Reading the interface between an antibody Fv and a bacterial DUF2188 protein

Target, a DUF2188 domain-containing protein: MTNSYAPEVQCDHSGKWYGNALRFASESEAQKNVRDLASRWTLVHNTRVVPSEDPPNYRWDDTLGLVRITGGDDKHVAPDHTATL

Starting Fv: VH: DVQLQESGPSLVKPSQTLSLTCSVTGDSIINNPSSWIRKFPGNRLEYMGYVFSPESIGYNPSLKSRISITRDTSKNQYYLDLNSVTTEDTATYYCANGNLSYWGQGTLVTVSA VL: DIVLTQSPATLSVTPGNSVSLSCRASQSVSNWLHWYQQKSHESPRLLIKYASTLESGIPSRFSGSGSGTDFTLSINSVETEDFGMYFCQQSDDSPVTFGGGTKLEIK

Here is the predicted structure of the unmutated complex.
């Protein structure tokens, strides 16, 4: 069941795709976000948008950019205090 | 208008952990990858690593056993921890955005007994 | 690691003349090569990204060229504010690396 669309990037030649906590209601918004991210991050070699069962939490405004949806749930926004490579 | 600023100690003793904070204003770090770079005496630059999300953190292999980069998106801050420092870690430390177009002012950290 | 070798180490120039700075990579980085200026007591400043794309706000006297392993930063009619250090940086493969720099100084 698709409830949102998530941006993903490849940041090296490993072939691995990396995501974040952003979930957009439409594929078009997620594409705009990930293209903007690629324009601001020189490690991005490839981008894609994948479907997600998570509810949307952000929208993309053509003027304001990333805008949090009122009452949006950031289920993937846990404290960023641990990570493994 | 994006601004980054490093903060933390300027003097660290050998074998201790160097801990720095980057405070970001003018944009959210949730939408932007965050980088640490250092400049040694003699003008050599070293990219230390980045954080994009909890699942996407990349470290320079030369530092991998000693480095940790974390963030707190609610404070719009990200952090560098470098363990077991030696005098060879004396450098000016910078935080920067993903394409390295916005840099902090840099903070000199001296490692000395 | 991809090694970036910059030459010359020091370049002396009279303002008004043009210069070219070289960066050579130990393996192809395609166009994933970027140029920075750093003046004394300042943070690095992005000049050129992706080999040839001028960053917003950078004077048009700066230009970049090359691909693969051989890259050039050109400064047409050097001005006094251009003196300082210049670094190349690649983002094609991990880890990100910088060149050793070229010092541009007044002749």
């Amino acid at each position: 069941m698709t409830n949102s669309y998530a941006p993903e990037v490849q940041c090296d030649h490993s072939g691995k795709w990396y995501g974040n906590a952003l979930r957009f209601a439409s594929e078009s918004e997620a594409q705009k976000n990930v293209r903007d991210l690629a324009s601001r991050w020189t490690l991005v070699h490839n981008t894609r948008v994948v479907p997600s069962e998570d509810p949307p939490n952000y929208r993309w405004d053509d003027t304001l950019g990333l805008v949090r949806i009122t009452g949006g749930d950031d289920k993937h926004v846990a404290p960023d205090h641990t990570a493994t490579l | 208008d994006v601004q980054l600023q490093e903060s933390g100690p300027s003097l660290v003793k050998p074998s201790q952990t160097l801990s720095l904070t980057c405070s970001v204003t003018g944009d959210s770090i949730i939408n932007n990858p965050s980088s640490w770079i250092r400049k040694f005496p003699g003008n050599r630059l070293e990219y230390m690593g980045y954080v994009f999300s909890p699942e996407s953190i990349g470290y320079n292999p030369s530092l991998k056993s000693r480095i940790s980069i974390t963030r707190d998106t609610s404070k719009n801050q990200y952090y560098l921890d470098l363990n077991s420092v030696t005098t060879e870690d004396t450098a000016t430390y910078y935080c920067a955005n993903g394409n390295l177009s916005y840099w902090g002012q840099g903070t000199l950290v001296t490692v000395s007994a | 690691d991809i090694v970036l070798t910059q030459s010359p180490a020091t370049l002396s120039v009279t303002p008004g003349n043009s210069v070219s700075l070289s960066c050579r990579a130990s393996q192809s980085v395609s166009n994933w090569l970027h140029w920075y200026q750093q003046k004394s007591h300042e943070s690095p400043r992005l000049l050129i990204k992706y080999a040839s794309t001028l960053e917003s706000g950078i004077p048009s006297r700066f230009s970049g060229s090359g691909s693969g392993t051989d890259f050039t930063l050109s400064i047409n009619s050097v001005e006094t504010e251009d003196f300082g250090m210049y670094f190349c940086q690649q983002s094609d493969d991990s880890p990100v690396t910088f060149g050793g720099g070229t010092k541009l100084e007044i002749k």

The starting heavy chain meets a helical stretch of the target carrying Asn33, Leu37 and Arg40, along with loop residues Tyr18 to Asn20 and Trp41. The light chain covers target Thr42 to His45 and reaches His13. Numbering runs sequentially along each chain rather than following an antibody scheme. Every structure and binding outcome here is computed, not measured. Each round mutates the reference, meaning the best design so far.

1. Does heavy-chain I57T reduce predicted affinity for the target? No, it leaves it about as is. In CDR-H2, Ile57 packs against target Ala83, whereas Thr57 forms a backbone-to-backbone hydrogen bond with it. The pose shifts, and heavy-chain Tyr50 reaches target Leu85 while heavy-chain Asn31 loses its bond to target Asn33. Gains and losses apparently cancel, and Ile57 stays.

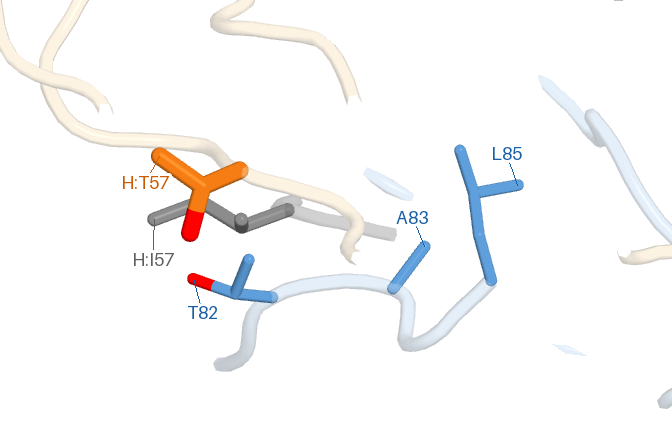
Heavy-chain I57T beside target Thr82, Ala83 and Leu85, with the old side chain gray, the new one orange and target residues blue. Each close-up shows one of several predicted models, with close polar atoms joined by dashes; the text follows the consensus of the predictions, so the two can differ.

2. Compare heavy-chain I30F/Y59L with the reference: which is predicted to bind more tightly? Neither; they look equivalent. In CDR-H1, Ile30 touches target Leu22, and the larger Phe30 also covers Ala21, Tyr58 and Asp74. In CDR-H2, Leu59 gives up the faint contact of Tyr59 with target Leu85. Lost contacts with target Val9 and His13 may offset the added packing. Neither mutation is kept.

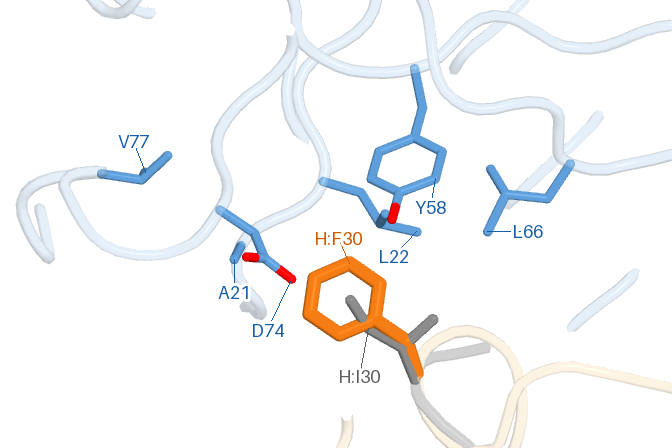
Heavy-chain I30F with target Ala21, Leu22, Tyr58 and Asp74.

3. True or false: heavy-chain G58A changes predicted binding very little. False; it improves. Neither glycine nor alanine makes steady target contact at this CDR-H2 position, so the effect is probably indirect, perhaps because alanine restricts a flexible backbone. Heavy-chain Asn99 in CDR-H3 gains hydrogen bonds to the backbone of target Trp41 and Thr42, although framework Arg71 loses some contact with target Asp80. G58A enters the reference.

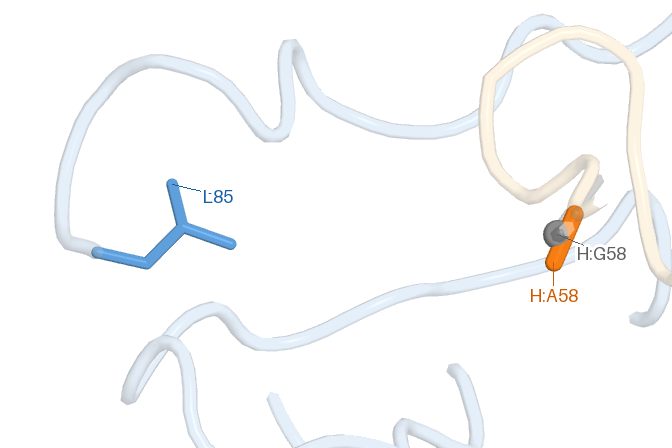
Heavy-chain G58A with target Leu85.

4. Does heavy-chain S53D with light-chain D93G make the modeled binder stickier? No, less sticky. In CDR-H2, Ser53 hydrogen-bonds to the backbone of target Gly19 and packs on Asn20; Asp53 keeps only the packing. In CDR-L3, Gly93 loses the contact Asp93 has with target His13. The pose shifts, and heavy-chain Asn99 loses bonds to the backbone of target Ser39 and Trp41. A charge may sit poorly against the Gly19 loop, but either mutation could be responsible. Both are dropped.

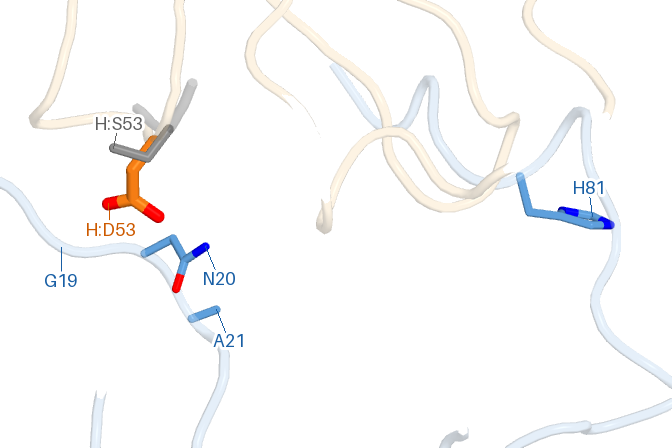
Heavy-chain S53D with target Gly19, Asn20 and Ala21.

5. Suppose you need a binder at least as good as the reference. Is heavy-chain Y50F/L100P expected to clear that bar? Yes, and to surpass it. In CDR-H2, Tyr50 packs on target Trp41 and Leu43, and Phe50 adds Cys11 and Tyr18. Shedding the hydroxyl plausibly suits this largely nonpolar patch. Heavy-chain Ala58 now meets target Tyr18, and heavy-chain Ser56 bonds to the backbone of target Gly19. In CDR-H3, Leu100 has no steady contact and Pro100 only grazes target Thr42, though proline could stiffen the loop. The credit cannot be divided, and both carry forward.

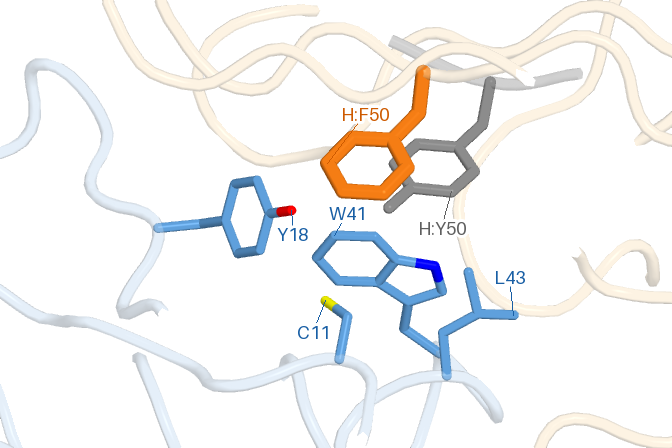
Heavy-chain Y50F with target Cys11, Tyr18, Trp41 and Leu43.

6. If you tried heavy-chain I57W/Y59V, what outcome would you anticipate? Essentially no change in predicted binding. Trp57, like Ile57 in the current reference, only brushes target Lys16 and Tyr18, and neither Tyr59 nor Val59 holds a steady contact. These CDR-H2 side chains seem too peripheral for their size to matter, and the reference stands.

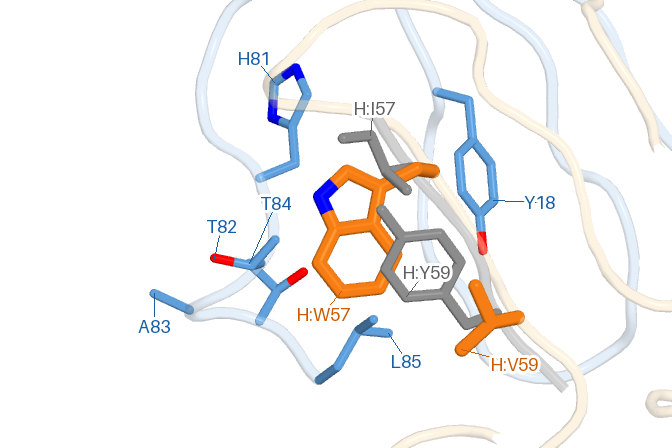
Heavy-chain I57W/Y59V with target Tyr18 and His81 to Leu85.

7. Does heavy-chain S56Q with light-chain D92S lower the computed affinity? No, it stays about level. In CDR-H2, Gln56 preserves the packing of Ser56 on target Tyr18 and its bond to the Gly19 backbone, and extends to Ala78. In CDR-L3, Asp92 bonds to target His13 and His45, while Ser92 retains only a bond from its backbone to His13. Both may be harmless, or a gain may mask a loss. Neither is adopted.

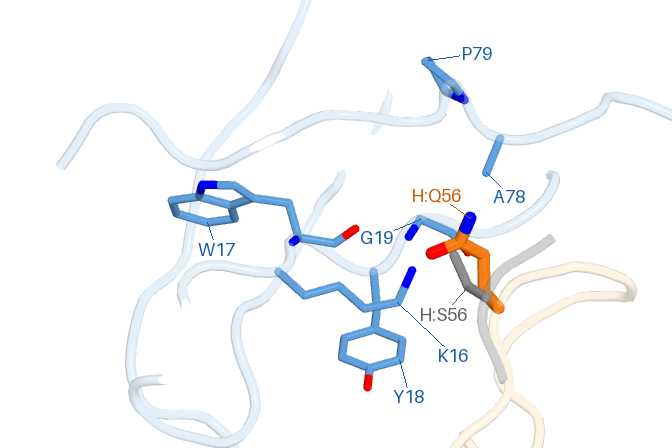
Heavy-chain S56Q with target Tyr18, Gly19 and Ala78.

8. Which should bind more tightly in the models, heavy-chain S53G or the reference? The S53G variant. Gly53 surrenders the serine's hydrogen bond to target Gly19 and barely reaches Gly19 or Asn20, so the contacts do not explain the gain. Glycine may relieve crowding or allow a more comfortable CDR-H2 turn. Losing this same bond is therefore unlikely to account for round 4 by itself. S53G joins the reference.

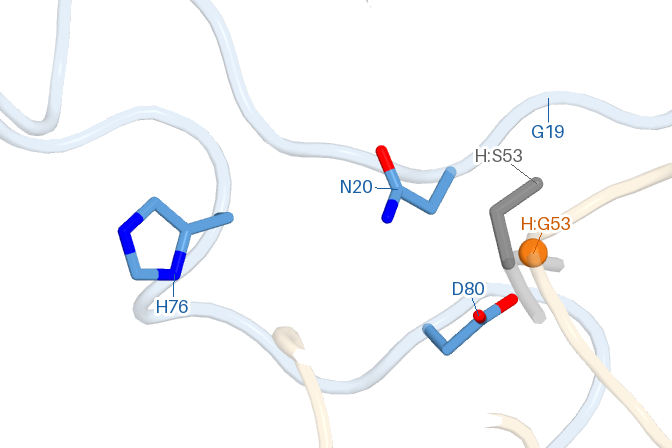
Heavy-chain S53G with target Gly19 and Asn20.

9. True or false: light-chain K49E makes little difference to predicted binding. True. This framework position only skims target Ser39 and Thr42, as lysine or as glutamate. Heavy-chain Asn99 gains a bond to the backbone of target Thr42, to no evident benefit. With no charged partner in contact, reversing the charge seems to matter little. Lys49 remains.

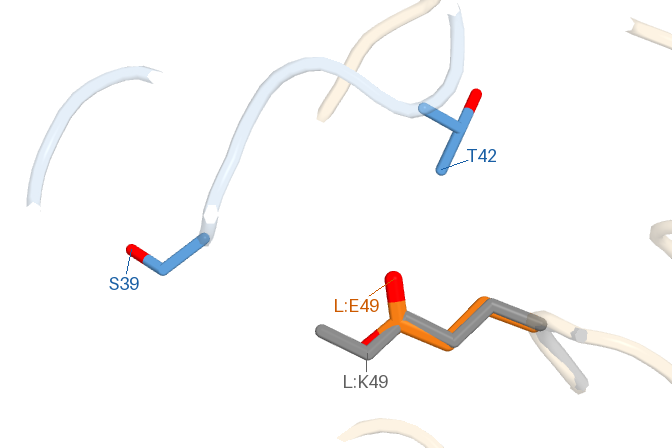
Light-chain K49E with target Ser39 and Thr42.

10. Is light-chain D93Q predicted to make the binder stickier? No, about equally sticky. In CDR-L3, Asp93 packs on target His13 but lies near the like charge of target Asp12. Neutral Gln93 keeps the packing and removes that pairing, while light-chain Asp92 stops packing on His13. The repulsion may be mild, or its relief offset. Asp93 is retained.

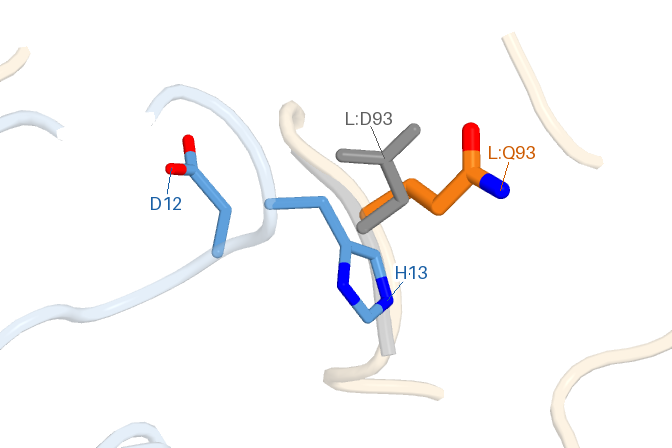
Light-chain D93Q with target Asp12 and His13.

11. Is heavy-chain P54S expected to be at least as good as the reference? Yes, it matches it. In CDR-H2, Pro54 has no steady contact, whereas the backbone of Ser54 bonds to target Asp80. Light-chain Lys49 also gains a bond to the backbone of target Ser39. Such peripheral bonds may be worth little in competition with water. The reference keeps Pro54.

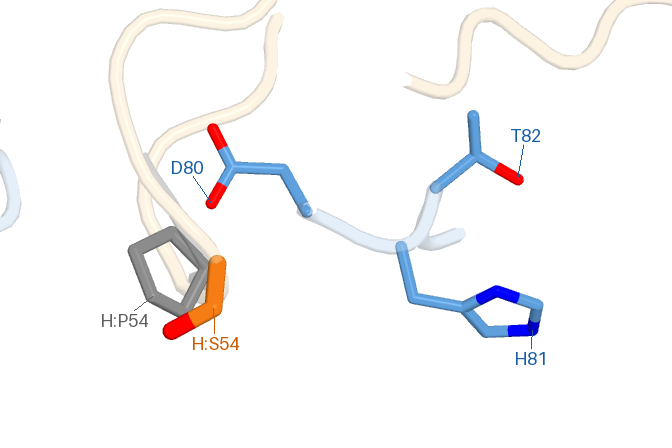
Heavy-chain P54S with target Asp80, His81 and Thr82.

12. What would you anticipate from heavy-chain F52T? Essentially unchanged binding in the prediction. In CDR-H2, Phe52 spreads over target Val9, Tyr18, Gly19, Asn20, Leu37 and Trp41. Thr52 packs only on Trp41 but hydrogen-bonds to the Gly19 backbone, and heavy-chain Ile30 loses its bond to target Asn20. The new bond may compensate, though the contacts do not fully explain why so much packing is dispensable. Phe52 stays.

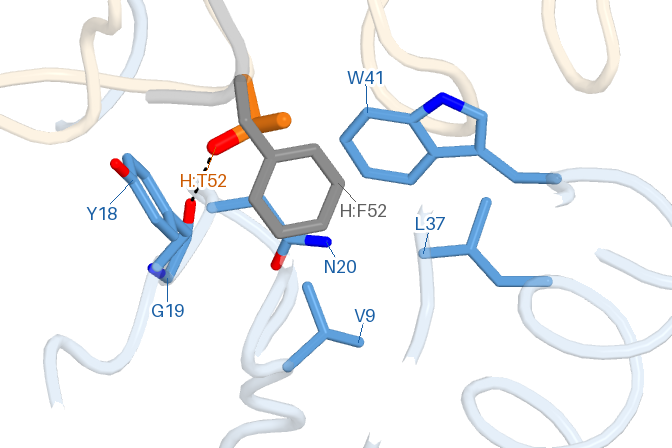
Heavy-chain F52T with target Val9, Tyr18, Gly19, Asn20, Leu37 and Trp41.

13. Does heavy-chain P33R/S56L reduce predicted affinity? Yes, and sharply. In CDR-H1, Arg33 still packs on target Trp41, but puts a long, charged side chain where compact proline sat. Leu56 keeps contact with target Tyr18 and adds Trp41, yet cannot supply the serine's hydrogen bond to Gly19. The pose shifts, and heavy-chain Phe50 and Ala58 both leave target Tyr18. Either mutation could be disrupting this cluster, and both are discarded.

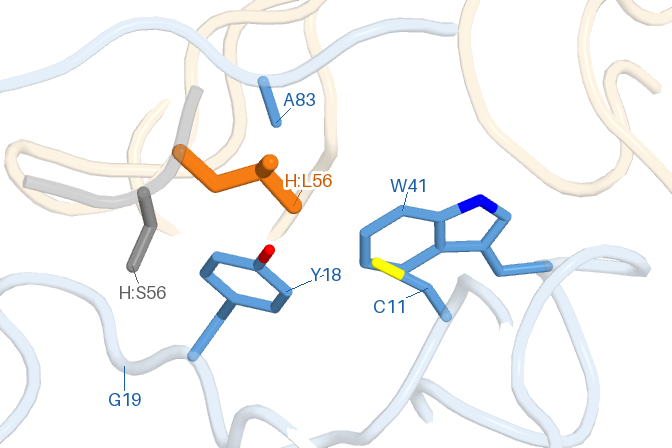
Heavy-chain S56L with target Tyr18, Gly19 and Trp41.

14. Compare the reference with a variant carrying heavy-chain S56V and light-chain K49L: which is modeled as binding more tightly? The reference, by a wide margin. Val56 packs on target Tyr18 but lacks the bond to Gly19, while Leu49, much like Lys49, scarcely touches target Thr42. Again the pose shifts, and heavy-chain Phe50 and Ala58 lose target Tyr18. Taken with rounds 7 and 13, this suggests that position 56 needs a hydrogen-bonding side chain, although it is never mutated alone. Neither mutation is kept.

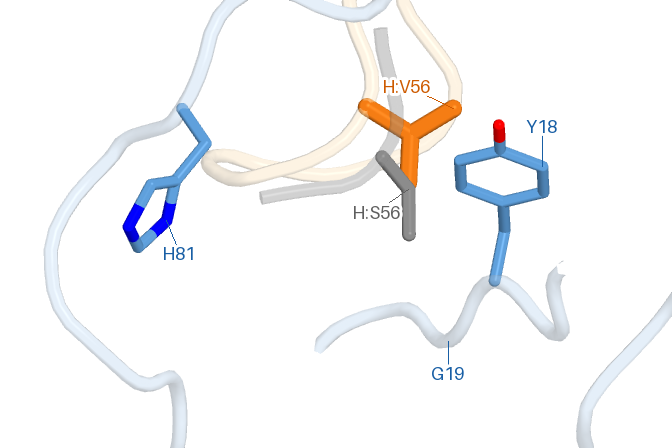
Heavy-chain S56V with target Tyr18 and Gly19.

15. True or false: light-chain S94Y leaves predicted binding much as it is. True. In CDR-L3, Ser94 packs on target Asp12 and hydrogen-bonds to it. Tyr94 loses the bond but packs on both Asp12 and Leu43, while light-chain Asp93 lets go of target His13. The trade appears even, and Ser94 remains.

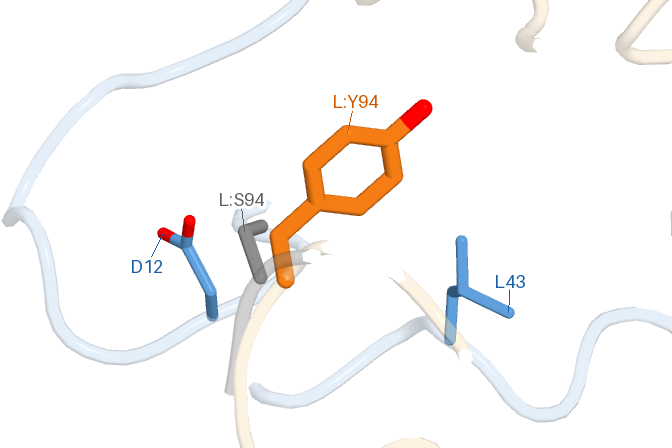
Light-chain S94Y with target Asp12 and Leu43.

The best design is the reference from round 8, carrying heavy-chain Y50F/S53G/G58A/L100P. Its interface is modeled with confidence, and it is predicted to bind far better than the starting Fv.

Final Fv: VH: DVQLQESGPSLVKPSQTLSLTCSVTGDSIINNPSSWIRKFPGNRLEYMGFVFGPESIAYNPSLKSRISITRDTSKNQYYLDLNSVTTEDTATYYCANGNPSYWGQGTLVTVSA VL: DIVLTQSPATLSVTPGNSVSLSCRASQSVSNWLHWYQQKSHESPRLLIKYASTLESGIPSRFSGSGSGTDFTLSINSVETEDFGMYFCQQSDDSPVTFGGGTKLEIK

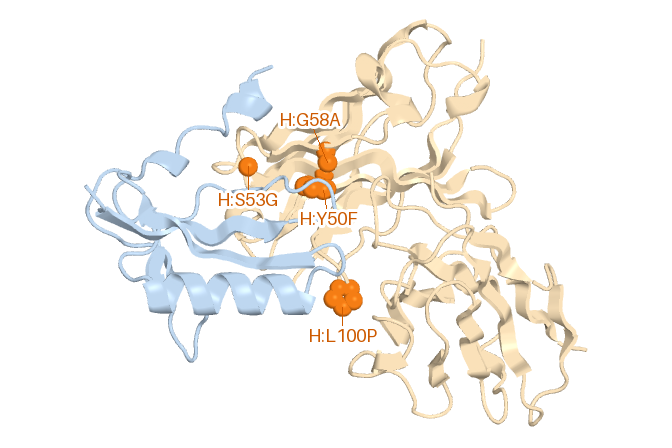
The final complex, with the target pale blue, the binder pale orange and side chains that differ from the start as orange spheres.

The predictions favor a binder that covers the target's Cys11, Tyr18, Trp41 and Leu43 with nonpolar side chains: phenylalanine at heavy-chain 50, flanked by compact Pro33 and Ala58, with Pro100 retained as its untested-alone companion. Beside the target's Gly19 loop, they favor glycine at heavy-chain 53 and a hydrogen bonder, serine or glutamine, at 56. Heavy-chain 52 accepts either an aromatic ring or a hydrogen-bonding threonine.

Polar contacts complete the modeled interface. Heavy-chain Asn31, Asn32 and Asn99 engage target Arg40, and light-chain Ser91 and Asp92 engage target Thr42, His13 and His45; of these binder residues, only Asp92 is ever varied. The substitutions tried at heavy-chain 30, 54, 57 and 59 and light-chain 94 bring no predicted gain, nor do light-chain K49E and D93Q. The changes to avoid, each seen only within a pair, are chiefly leucine or valine at heavy-chain 56, arginine at 33 and aspartate at 53, along with anything that pulls the binder off target Tyr18.